# Edits to a nanobody against archaeal ribosomal protein uL13

Target, the archaeal large ribosomal subunit protein uL13: MTVIDGTDLVLGRMSSHIAKRLLNGEKIDLVNAERVVIIGREESATQKFRKRIELAQKGNPEKGPKYPRMPDKIVKLSIRGMLPFKKSRGRKAFENLKTHIGVPKELEKENMETVEEAKKDLERQYIRMAKLSRQLGARWH

Starting nanobody (VHH): DVQLQESGGGLVQAGGSLRLSCAASGSIDRFNIIGWWRQAPGKEREFVARIDWTDKINLADSVKGRFTISIDSAENTLALQMNRLKPEDTAVYYCFAMNIDVYWGQGTQVTVSS

Computed backbone of the complex, before any changes:
């Protein structure tokens, strides 16, 4: 089992890295999902995600899967989108993934990895998943 | 990146049938939602049909009983079978897929004459 610290990792790059390792059979816990970042202006990112929520709700507003607003679920969806999820190999890879807001107590003493190739550029504008999630209306701590 | 390509559009008389296909450049099995939208001239793009990752199917009320949506896993394609077509079904039909990101095809024209 591998614990990855999501702090300052760019969502897309981090998700691609994690998906590859899951397909190789690793079990991964992604912690600090709320500290994962999206590159770009805050208003642009928020508007983009609001549009995605709207599109996901058309045609099935009450009973189908919802587009997530919680940080850990957004990260989990991003990684799932890089797996052949409906096939056995992709489904088994996805079952080996857990994502977390903050660091769960049972993982506090584990060694944590980062993903250097996914680290944000210090000079680019970004929004953290925590702020995006709250702007989308999610309530969590 | 994902590319979606529609085919099967054309001209058909009212009461007729058409089958649309959408080919995806990657595995079609990775999408949270995949489906069809359409846009008539001068109108907003509207929902037609979708399949979600739990295989639940939803259809717009205007097409229920006439349209069937399906995935052909062997061909890696999404299909829309359109029966008992009406002139109001005339539109550009777009393949649509999403997870975290949204992907659209370029559209295929369906024209239903009376």
């Amino acid at each position: 089992m591998t614990v990855i610290d999501g702090t300052d990792l760019v969502l897309g790059r981090m998700s691609s890295h994690i998906a590859k390792r899951l397909l190789n059979g690793e079990k991964i816990d992604l912690v600090n999902a709320e500290r994962v970042v999206i590159i770009g202006r805050e208003e642009s990112a928020t508007q983009k995600f609001r549009k995605r929520i709207e599109l996901a709700q058309k045609g099935n507003p009450e009973k189908g899967p919802k587009y997530p607003r919680m940080p850990d679920k957004i990260v989990k969806l991003s990684i799932r989108g890089m797996l052949p999820f409906k096939k056995s190999r992709g489904r088994k890879a996805f079952e080996n993934l857990k994502t977390h807001i903050g660091v769960p107590k049972e993982l506090e003493k584990e060694n944590m990895e980062t993903v250097e190739e996914a680290k944000k550029d210090l000079e680019r504008q970004y929004i953290r998943m925590a702020k995006l999630s709250r702007q989308l209306g999610a309530r969590w701590h | 990146d994902v590319q979606l390509q529609e085919s099967g559009g054309g001209l058909v008389q009212a009461g007729g049938s058409l089958r649309l296909s959408c080919a995806a450049s990657g595995s079609i099995d990775r999408f949270n939602i995949i489906g069809w939208w359409r846009q008539a001239p001068g109108k907003e793009r509207e929902f037609v049909a979708r399949i979600d990752w739990t295989d639940k199917i939803n259809l717009a009320d205007s097409v229920k009983g006439r349209f069937t949506i399906s995935i052909d896993s062997a061909e890696n394609t999404l299909a829309l079978q359109m029966n008992r077509l009406k002139p109001e079904d005339t539109a550009v039909y777009y393949c649509f897929a999403m997870n975290i990101d949204v992907y659209w095809g370029q559209g295929t024209q369906v024209t239903v004459s009376s």

The site comprised two helical stretches of the target, around Phe49 to Gln57 and Ile74 to Gly81, the loop from Lys58 to Tyr67 between them, the loop bearing Phe85 and Lys86, and nearby Leu11. It mixed hydrophobic side chains with lysines and arginines. The binder's CDR3 lay against the helices, with CDR1, CDR2 and several framework aromatics covering the adjoining surface.

All structures and outcomes here are computed predictions, and none was measured in the laboratory. Residues are numbered sequentially along each chain, not by an antibody scheme, and every edit was made in the binder.

## 1. p.Val102Glu

In CDR3, Val102 rested against target Arg52 and Leu55. Relative to the starting design, p.Val102Glu was predicted to be beneficial for binding, and the variant became the running best. Glutamate kept the Leu55 contact and formed a salt bridge with Arg52. It probably helped by complementing the local positive charge while its methylene groups continued to cover the leucine.

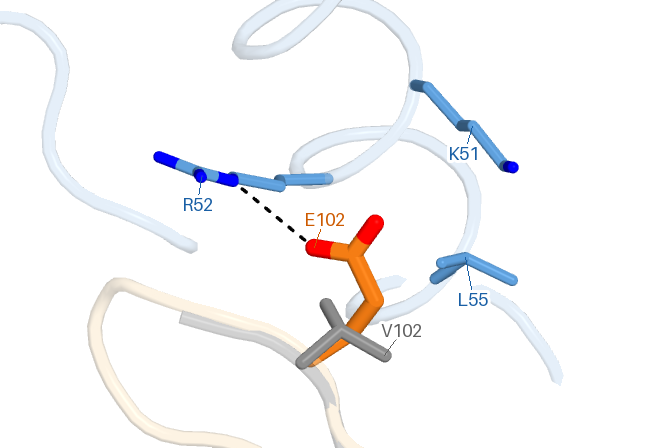
The p.Val102Glu edit, with the old side chain in gray, the new one in orange, and target Lys51, Arg52 and Leu55 in blue. In every panel, a dashed line is a polar contact in that particular model; only those that persist from model to model count as bonds in the text.

## 2. p.Trp53Met

Trp53 of CDR2 lay against target Arg80 and Phe85. In the prediction, p.Trp53Met left the strength of the interaction about the same, and it was not kept. Methionine retained the Arg80 contact but not that with Phe85, suggesting that the large indole ring was dispensable.

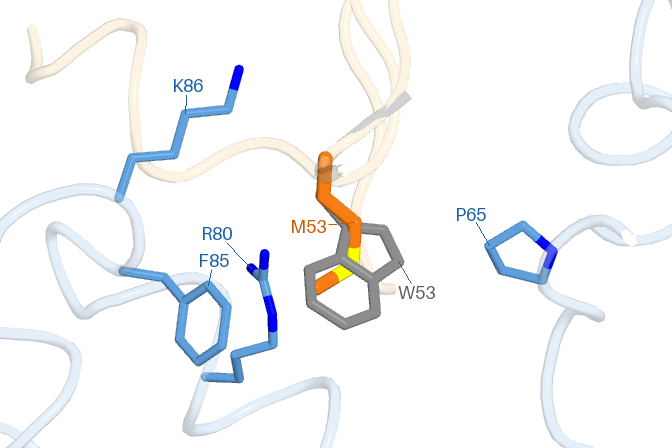
The p.Trp53Met edit beside target Pro65, Arg80, Phe85 and Lys86.

## 3. p.Arg30Gln

Arg30 of CDR1 donated a hydrogen bond to the backbone of target Gly81. Predicted binding by the p.Arg30Gln variant trailed far behind that of the running best, so arginine stayed. The variant could not be placed reliably on the target, leaving its contacts unknown. A shorter, neutral side chain may have been a poor partner for the backbone carbonyl at this helix end.

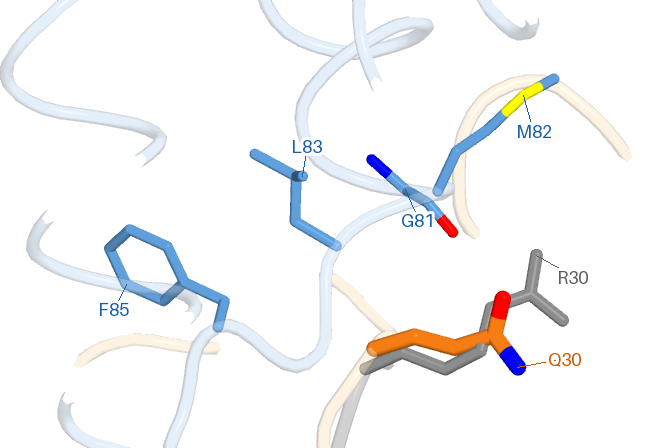
The p.Arg30Gln edit with target Gly81, Met82, Leu83 and Phe85.

## 4. p.Arg30Asn

This step replaced the same arginine, bonded to target Gly81, with asparagine. As modeled, p.Arg30Asn appeared to impair binding and was discarded. Asparagine only grazed target Arg80, Gly81 and Leu83 to Phe85, and binder Asn58 lost its packing against target Gly59. Both amides probably lacked the reach or charge of arginine, although the contacts did not explain why glutamine fared worse.

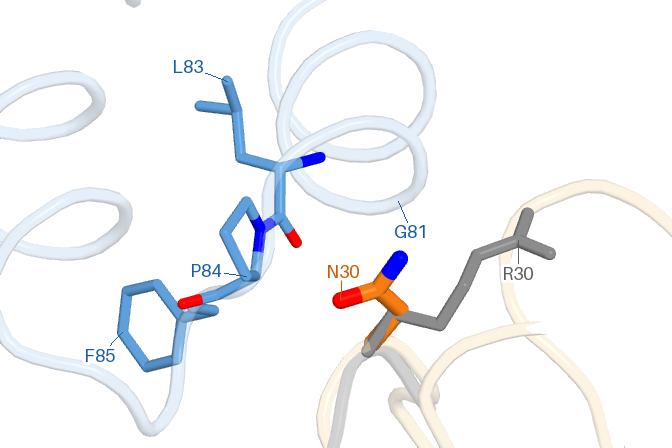
The p.Arg30Asn edit with target Gly81, Leu83, Pro84 and Phe85.

## 5. p.Asn32Phe

Asn32 of CDR1 touched target Leu77 and hydrogen-bonded to Arg80. With p.Asn32Phe, binding was expected to improve, and the edit was carried forward. The ring gave up that hydrogen bond but spread across target Pro65, Lys66, Tyr67 and Leu77, while binder Arg30 gained a backbone hydrogen bond with target Arg80. Covering this largely nonpolar patch between loop and helix probably outweighed the lost polar contact.

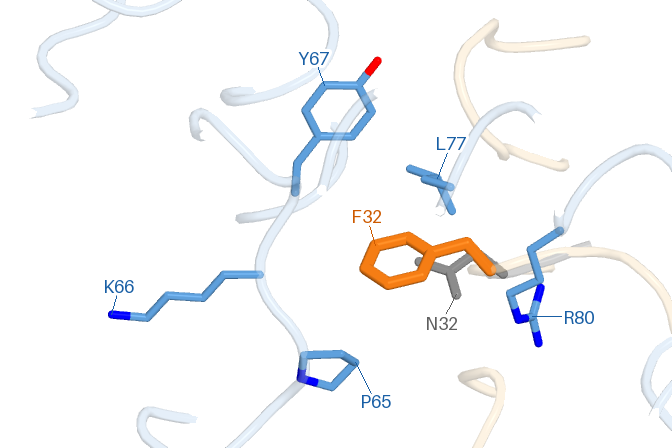
The p.Asn32Phe edit among target Pro65, Lys66, Tyr67, Leu77 and Arg80.

## 6. p.Asp52Asn

Asp52 of CDR2 sat against target Pro65. Relative to the running best, p.Asp52Asn was predicted to be detrimental to binding and was dropped. Asparagine made only marginal contact with target Pro65 and Lys86. Because the two side chains are nearly the same shape, the result suggested that the negative charge mattered, either near this basic surface or in organizing CDR2.

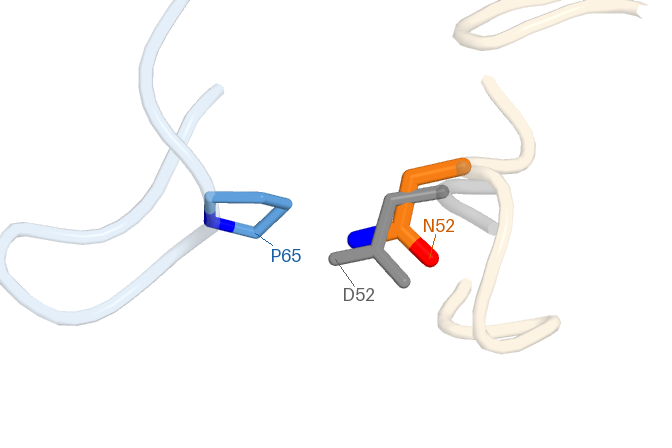
The p.Asp52Asn edit beside target Pro65.

## 7. p.Met98Leu

Met98 of CDR3 contacted target Arg52, Leu55, Ala56 and Tyr67. The p.Met98Leu edit strengthened the computed interaction and joined the running best. Leucine kept these partners except Leu55, and its neighbors adjusted. Binder Asn99 gained a backbone hydrogen bond with target Tyr67, and binder Ile100 reached target Leu11. Binder Glu102 lost its salt bridge to target Arg52 and met Lys51 instead. The shorter, less flexible leucine may have seated the whole loop more favorably.

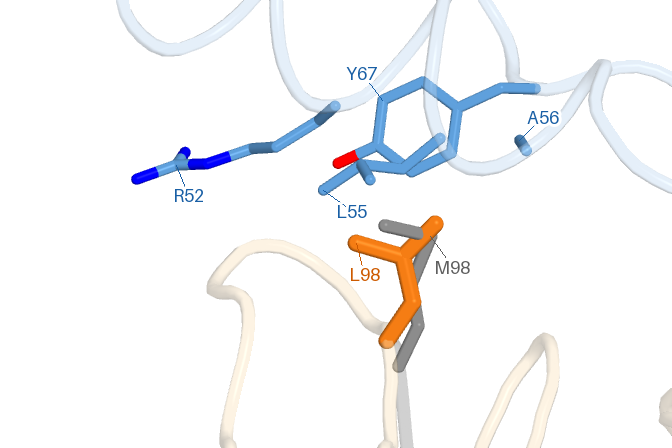
The p.Met98Leu edit among target Arg52, Leu55, Ala56 and Tyr67.

## 8. p.Glu102Val

Binder Glu102 now lay along target Lys51 and Leu55, forming a salt bridge with the lysine, and p.Glu102Val restored the starting residue. Predicted binding by this variant fell short of that of the running best, so glutamate remained. Valine returned to target Arg52 and Leu55 with no charge pairing. Together with step 1, this suggested that an acid was useful here with either basic residue as its partner.

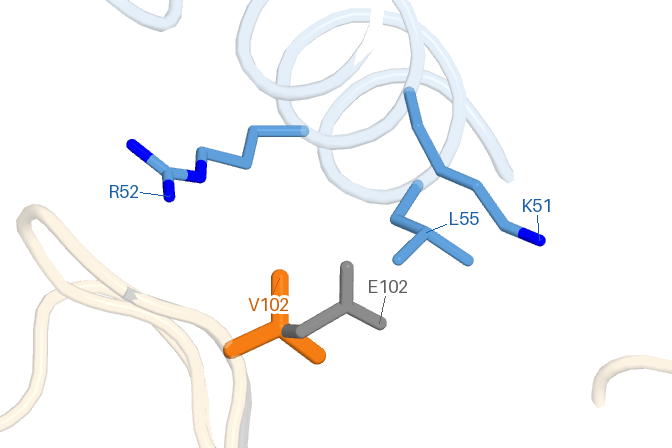
The p.Glu102Val edit with target Lys51, Arg52 and Leu55.

## 9. p.Phe32Asp

Binder Phe32 covered target Pro65, Lys66, Tyr67 and Leu77. When modeled, p.Phe32Asp appeared to impair binding and was set aside. Aspartate exchanged that packing for a salt bridge with target Arg80. Elsewhere, binder Asp29 paired with target Lys87 and binder Asn99 met target Gly81, but binder Phe47, Trp53 and Leu98 lost contact with target Lys58, Arg80 and Tyr67, respectively. The new charge pairs apparently could not repay the lost packing, even on a basic target.

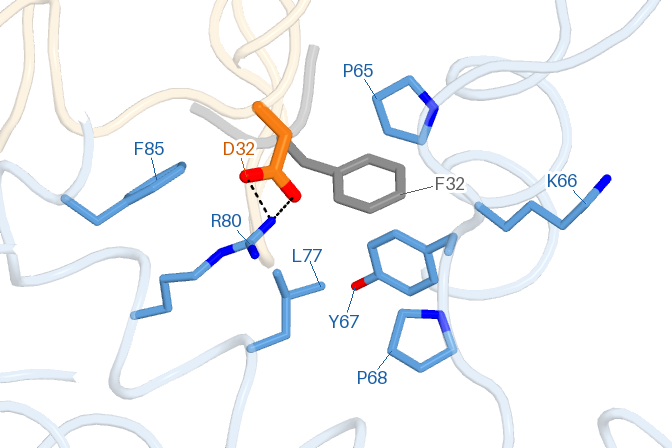
The p.Phe32Asp edit among target Pro65, Lys66, Tyr67, Leu77 and Arg80.

## 10. p.Asp55Phe

Asp55 of CDR2 formed a salt bridge with target Lys86. With p.Asp55Phe, binding was expected to be essentially unchanged, and the running best stood. Phenylalanine found no stable partner on the target, while binder Ser73 gained a backbone hydrogen bond with target Lys86. Either the salt bridge contributed little, as is common for solvent-exposed pairs, or the new bond offset its loss.

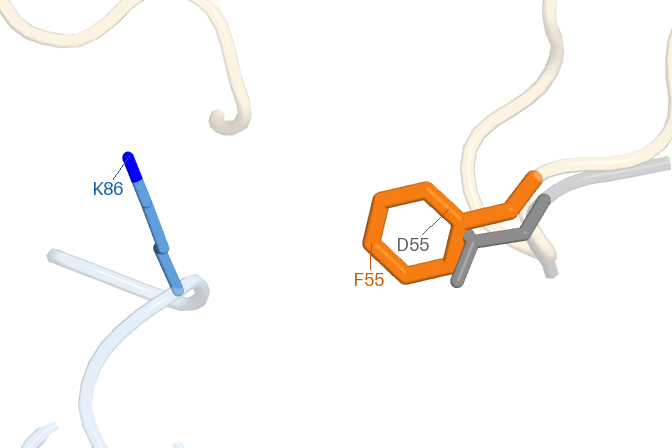
The p.Asp55Phe edit beside target Lys86.

## 11. p.Asn99Val

Asn99 of CDR3 made a backbone hydrogen bond with target Tyr67 and touched Leu77. Relative to the running best, p.Asn99Val was predicted to be highly detrimental to binding and was rejected. Valine contacted target Gly81 instead, and binder Ile100 lost target Leu11. Binder Asp29 gained a salt bridge with target Lys87, and binder Phe31 a backbone hydrogen bond with target Arg80, but these did not compensate. A nonpolar, β-branched residue may have disturbed the fit of CDR3.

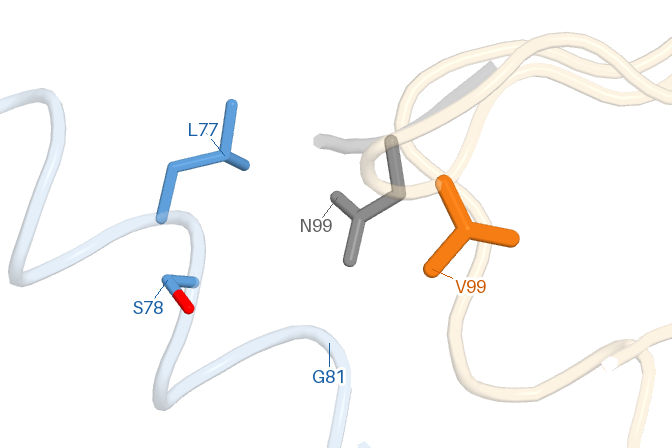
The p.Asn99Val edit with target Leu77, Ser78 and Gly81.

## 12. p.Asn58Thr

Asn58 of CDR2 lay just within reach of target Gly59. The p.Asn58Thr edit weakened the computed interaction and was not retained. Threonine brushed Gly59 just as lightly, so the target contacts did not account for the result.

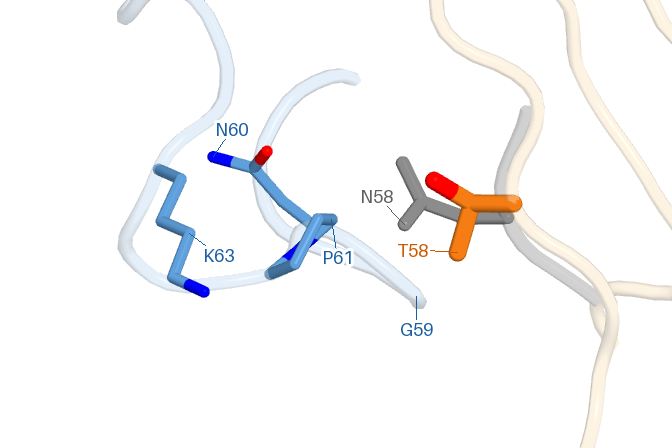
The p.Asn58Thr edit with target Gly59, Asn60, Pro61 and Lys63.

## 13. p.Asp52Leu

This step placed leucine at binder position 52, where aspartate rested on target Pro65. Modeled binding by the p.Asp52Leu variant trailed that of the running best, and aspartate was kept. Leucine preserved the Pro65 contact, so touching the proline was evidently not enough. Like asparagine, it lacked the carboxylate, which again pointed to a role for charge, although Asp52 formed no salt bridge with the target.

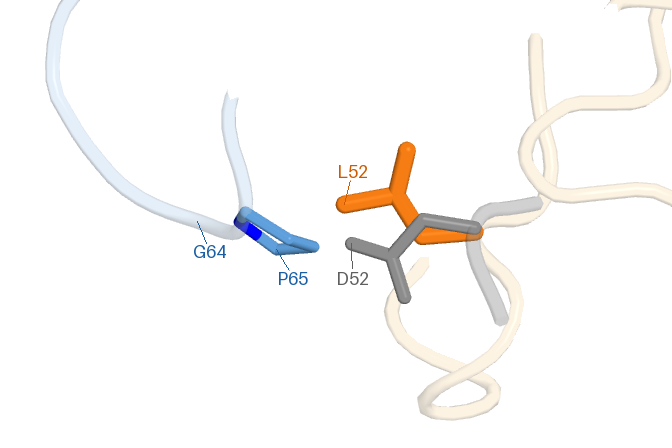
The p.Asp52Leu edit beside target Gly64 and Pro65.

## 14. p.Asn58Ile

Binder Asn58, in glancing contact with target Gly59, was changed to isoleucine. As modeled, p.Asn58Ile appeared to impair binding and was not adopted. Isoleucine settled against target Gly59 and Asn60, so closer contact brought no net benefit. Threonine and isoleucine are both β-branched and lack an amide, and either feature may have suited this part of CDR2 poorly.

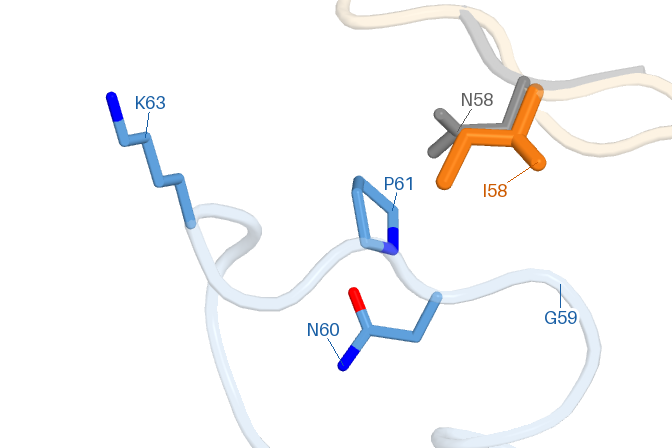
The p.Asn58Ile edit with target Gly59, Asn60, Pro61 and Lys63.

## 15. p.Ile100Leu

Ile100 of CDR3 nestled among target Leu11, Phe49, Leu77 and Ser78, with backbone hydrogen bonds to Arg52 and Tyr67. With p.Ile100Leu, binding was expected to be compromised, so isoleucine stayed. Leucine held the hydrogen bonds and the Leu11 and Phe49 contacts but lost Leu77 and Ser78. Since the residues are isomers, the position of the branch probably determined how well this pocket was filled.

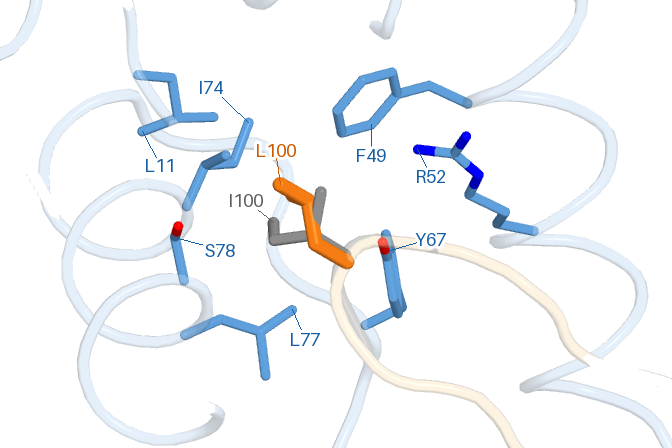
The p.Ile100Leu edit among target Leu11, Phe49, Arg52, Tyr67, Leu77 and Ser78.

## 16. p.Trp53Tyr

In the running best, binder Trp53 lay against target Pro65 and Arg80. The p.Trp53Tyr edit was predicted to be beneficial for binding and was carried forward. Tyrosine touched the same residues, so the contacts alone did not explain the gain. Given the neutral result for methionine in an earlier background, a smaller ring bearing a hydroxyl may simply have fitted a position that did not need the bulk of tryptophan.

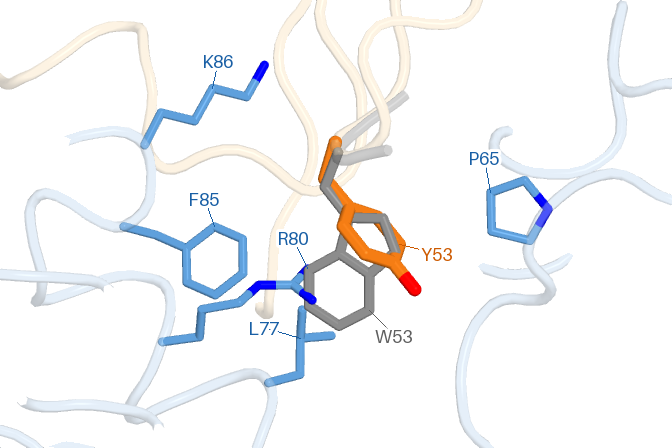
The p.Trp53Tyr edit with target Pro65, Leu77, Arg80, Phe85 and Lys86.

## 17. p.Arg50Tyr

Arg50 of CDR2 hydrogen-bonded to the backbones of target Ala56 and Lys58 and ran alongside Gly59 and Asn60. The p.Arg50Tyr edit greatly weakened the computed interaction and was discarded. Tyrosine kept the Ala56 bond and touched Gly59 and Pro65, but lost the Lys58 bond and the Asn60 contact. Binder Asn58 and Leu98 also parted from target Pro61 and Ala56, respectively. A hydroxyl probably could not bridge neighboring backbone carbonyls as the guanidinium group had.

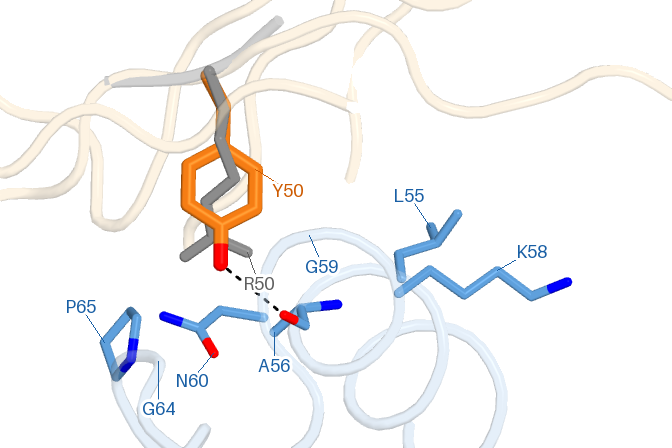
The p.Arg50Tyr edit with target Ala56, Lys58, Gly59, Asn60 and Pro65.

## The final design and the target's preferences

The best design overall came from step 16: DVQLQESGGGLVQAGGSLRLSCAASGSIDRFFIIGWWRQAPGKEREFVARIDYTDKINLADSVKGRFTISIDSAENTLALQMNRLKPEDTAVYYCFALNIDEYWGQGTQVTVSS

It carried p.Asn32Phe, p.Trp53Tyr, p.Met98Leu and p.Val102Glu. It was predicted to bind far better than the starting nanobody, and its interface was modeled with confidence.

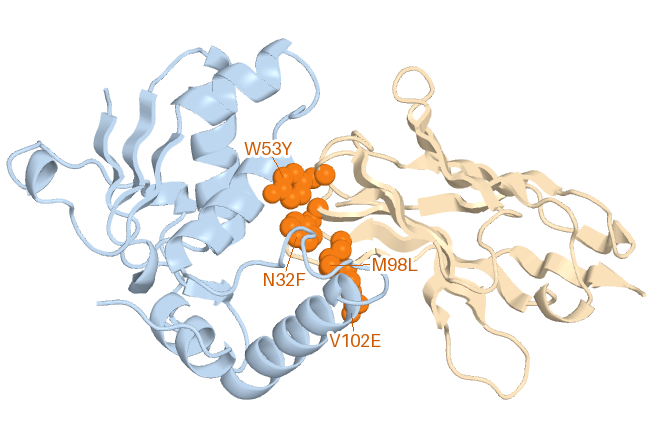
The final complex, with the target in pale blue, the binder in pale orange and the side chains that differ from the start as orange spheres.

The predictions favored closely fitted hydrophobic side chains around target Tyr67 and Leu77. In the binder, these were phenylalanine at 32, leucine at 98 and isoleucine at 100, with Asn99 probably supporting the fit of CDR3. Tyrosine was preferred at binder position 53, against target Pro65 and Arg80. Binder Trp37, Phe47, Phe96 and Trp104 covered the patch formed by target Leu55, Lys58 and Gly59, but were never varied.

Among polar residues, the predictions favored arginines at binder positions 30 and 50, where they could reach target backbone carbonyls near the helix ends. They also favored binder Glu102 beside target Lys51 or Arg52, together with Asp52 and Asn58 in CDR2, whereas Asp55 could be replaced without evident cost.

The changes most strongly disfavored were glutamine at 30, tyrosine at 50 and valine at 99. The predictions also argued against trading the ring at 32 for a salt bridge, and against assuming that conservative swaps, such as aspartate to asparagine at 52 or isoleucine to leucine at 100, would be harmless.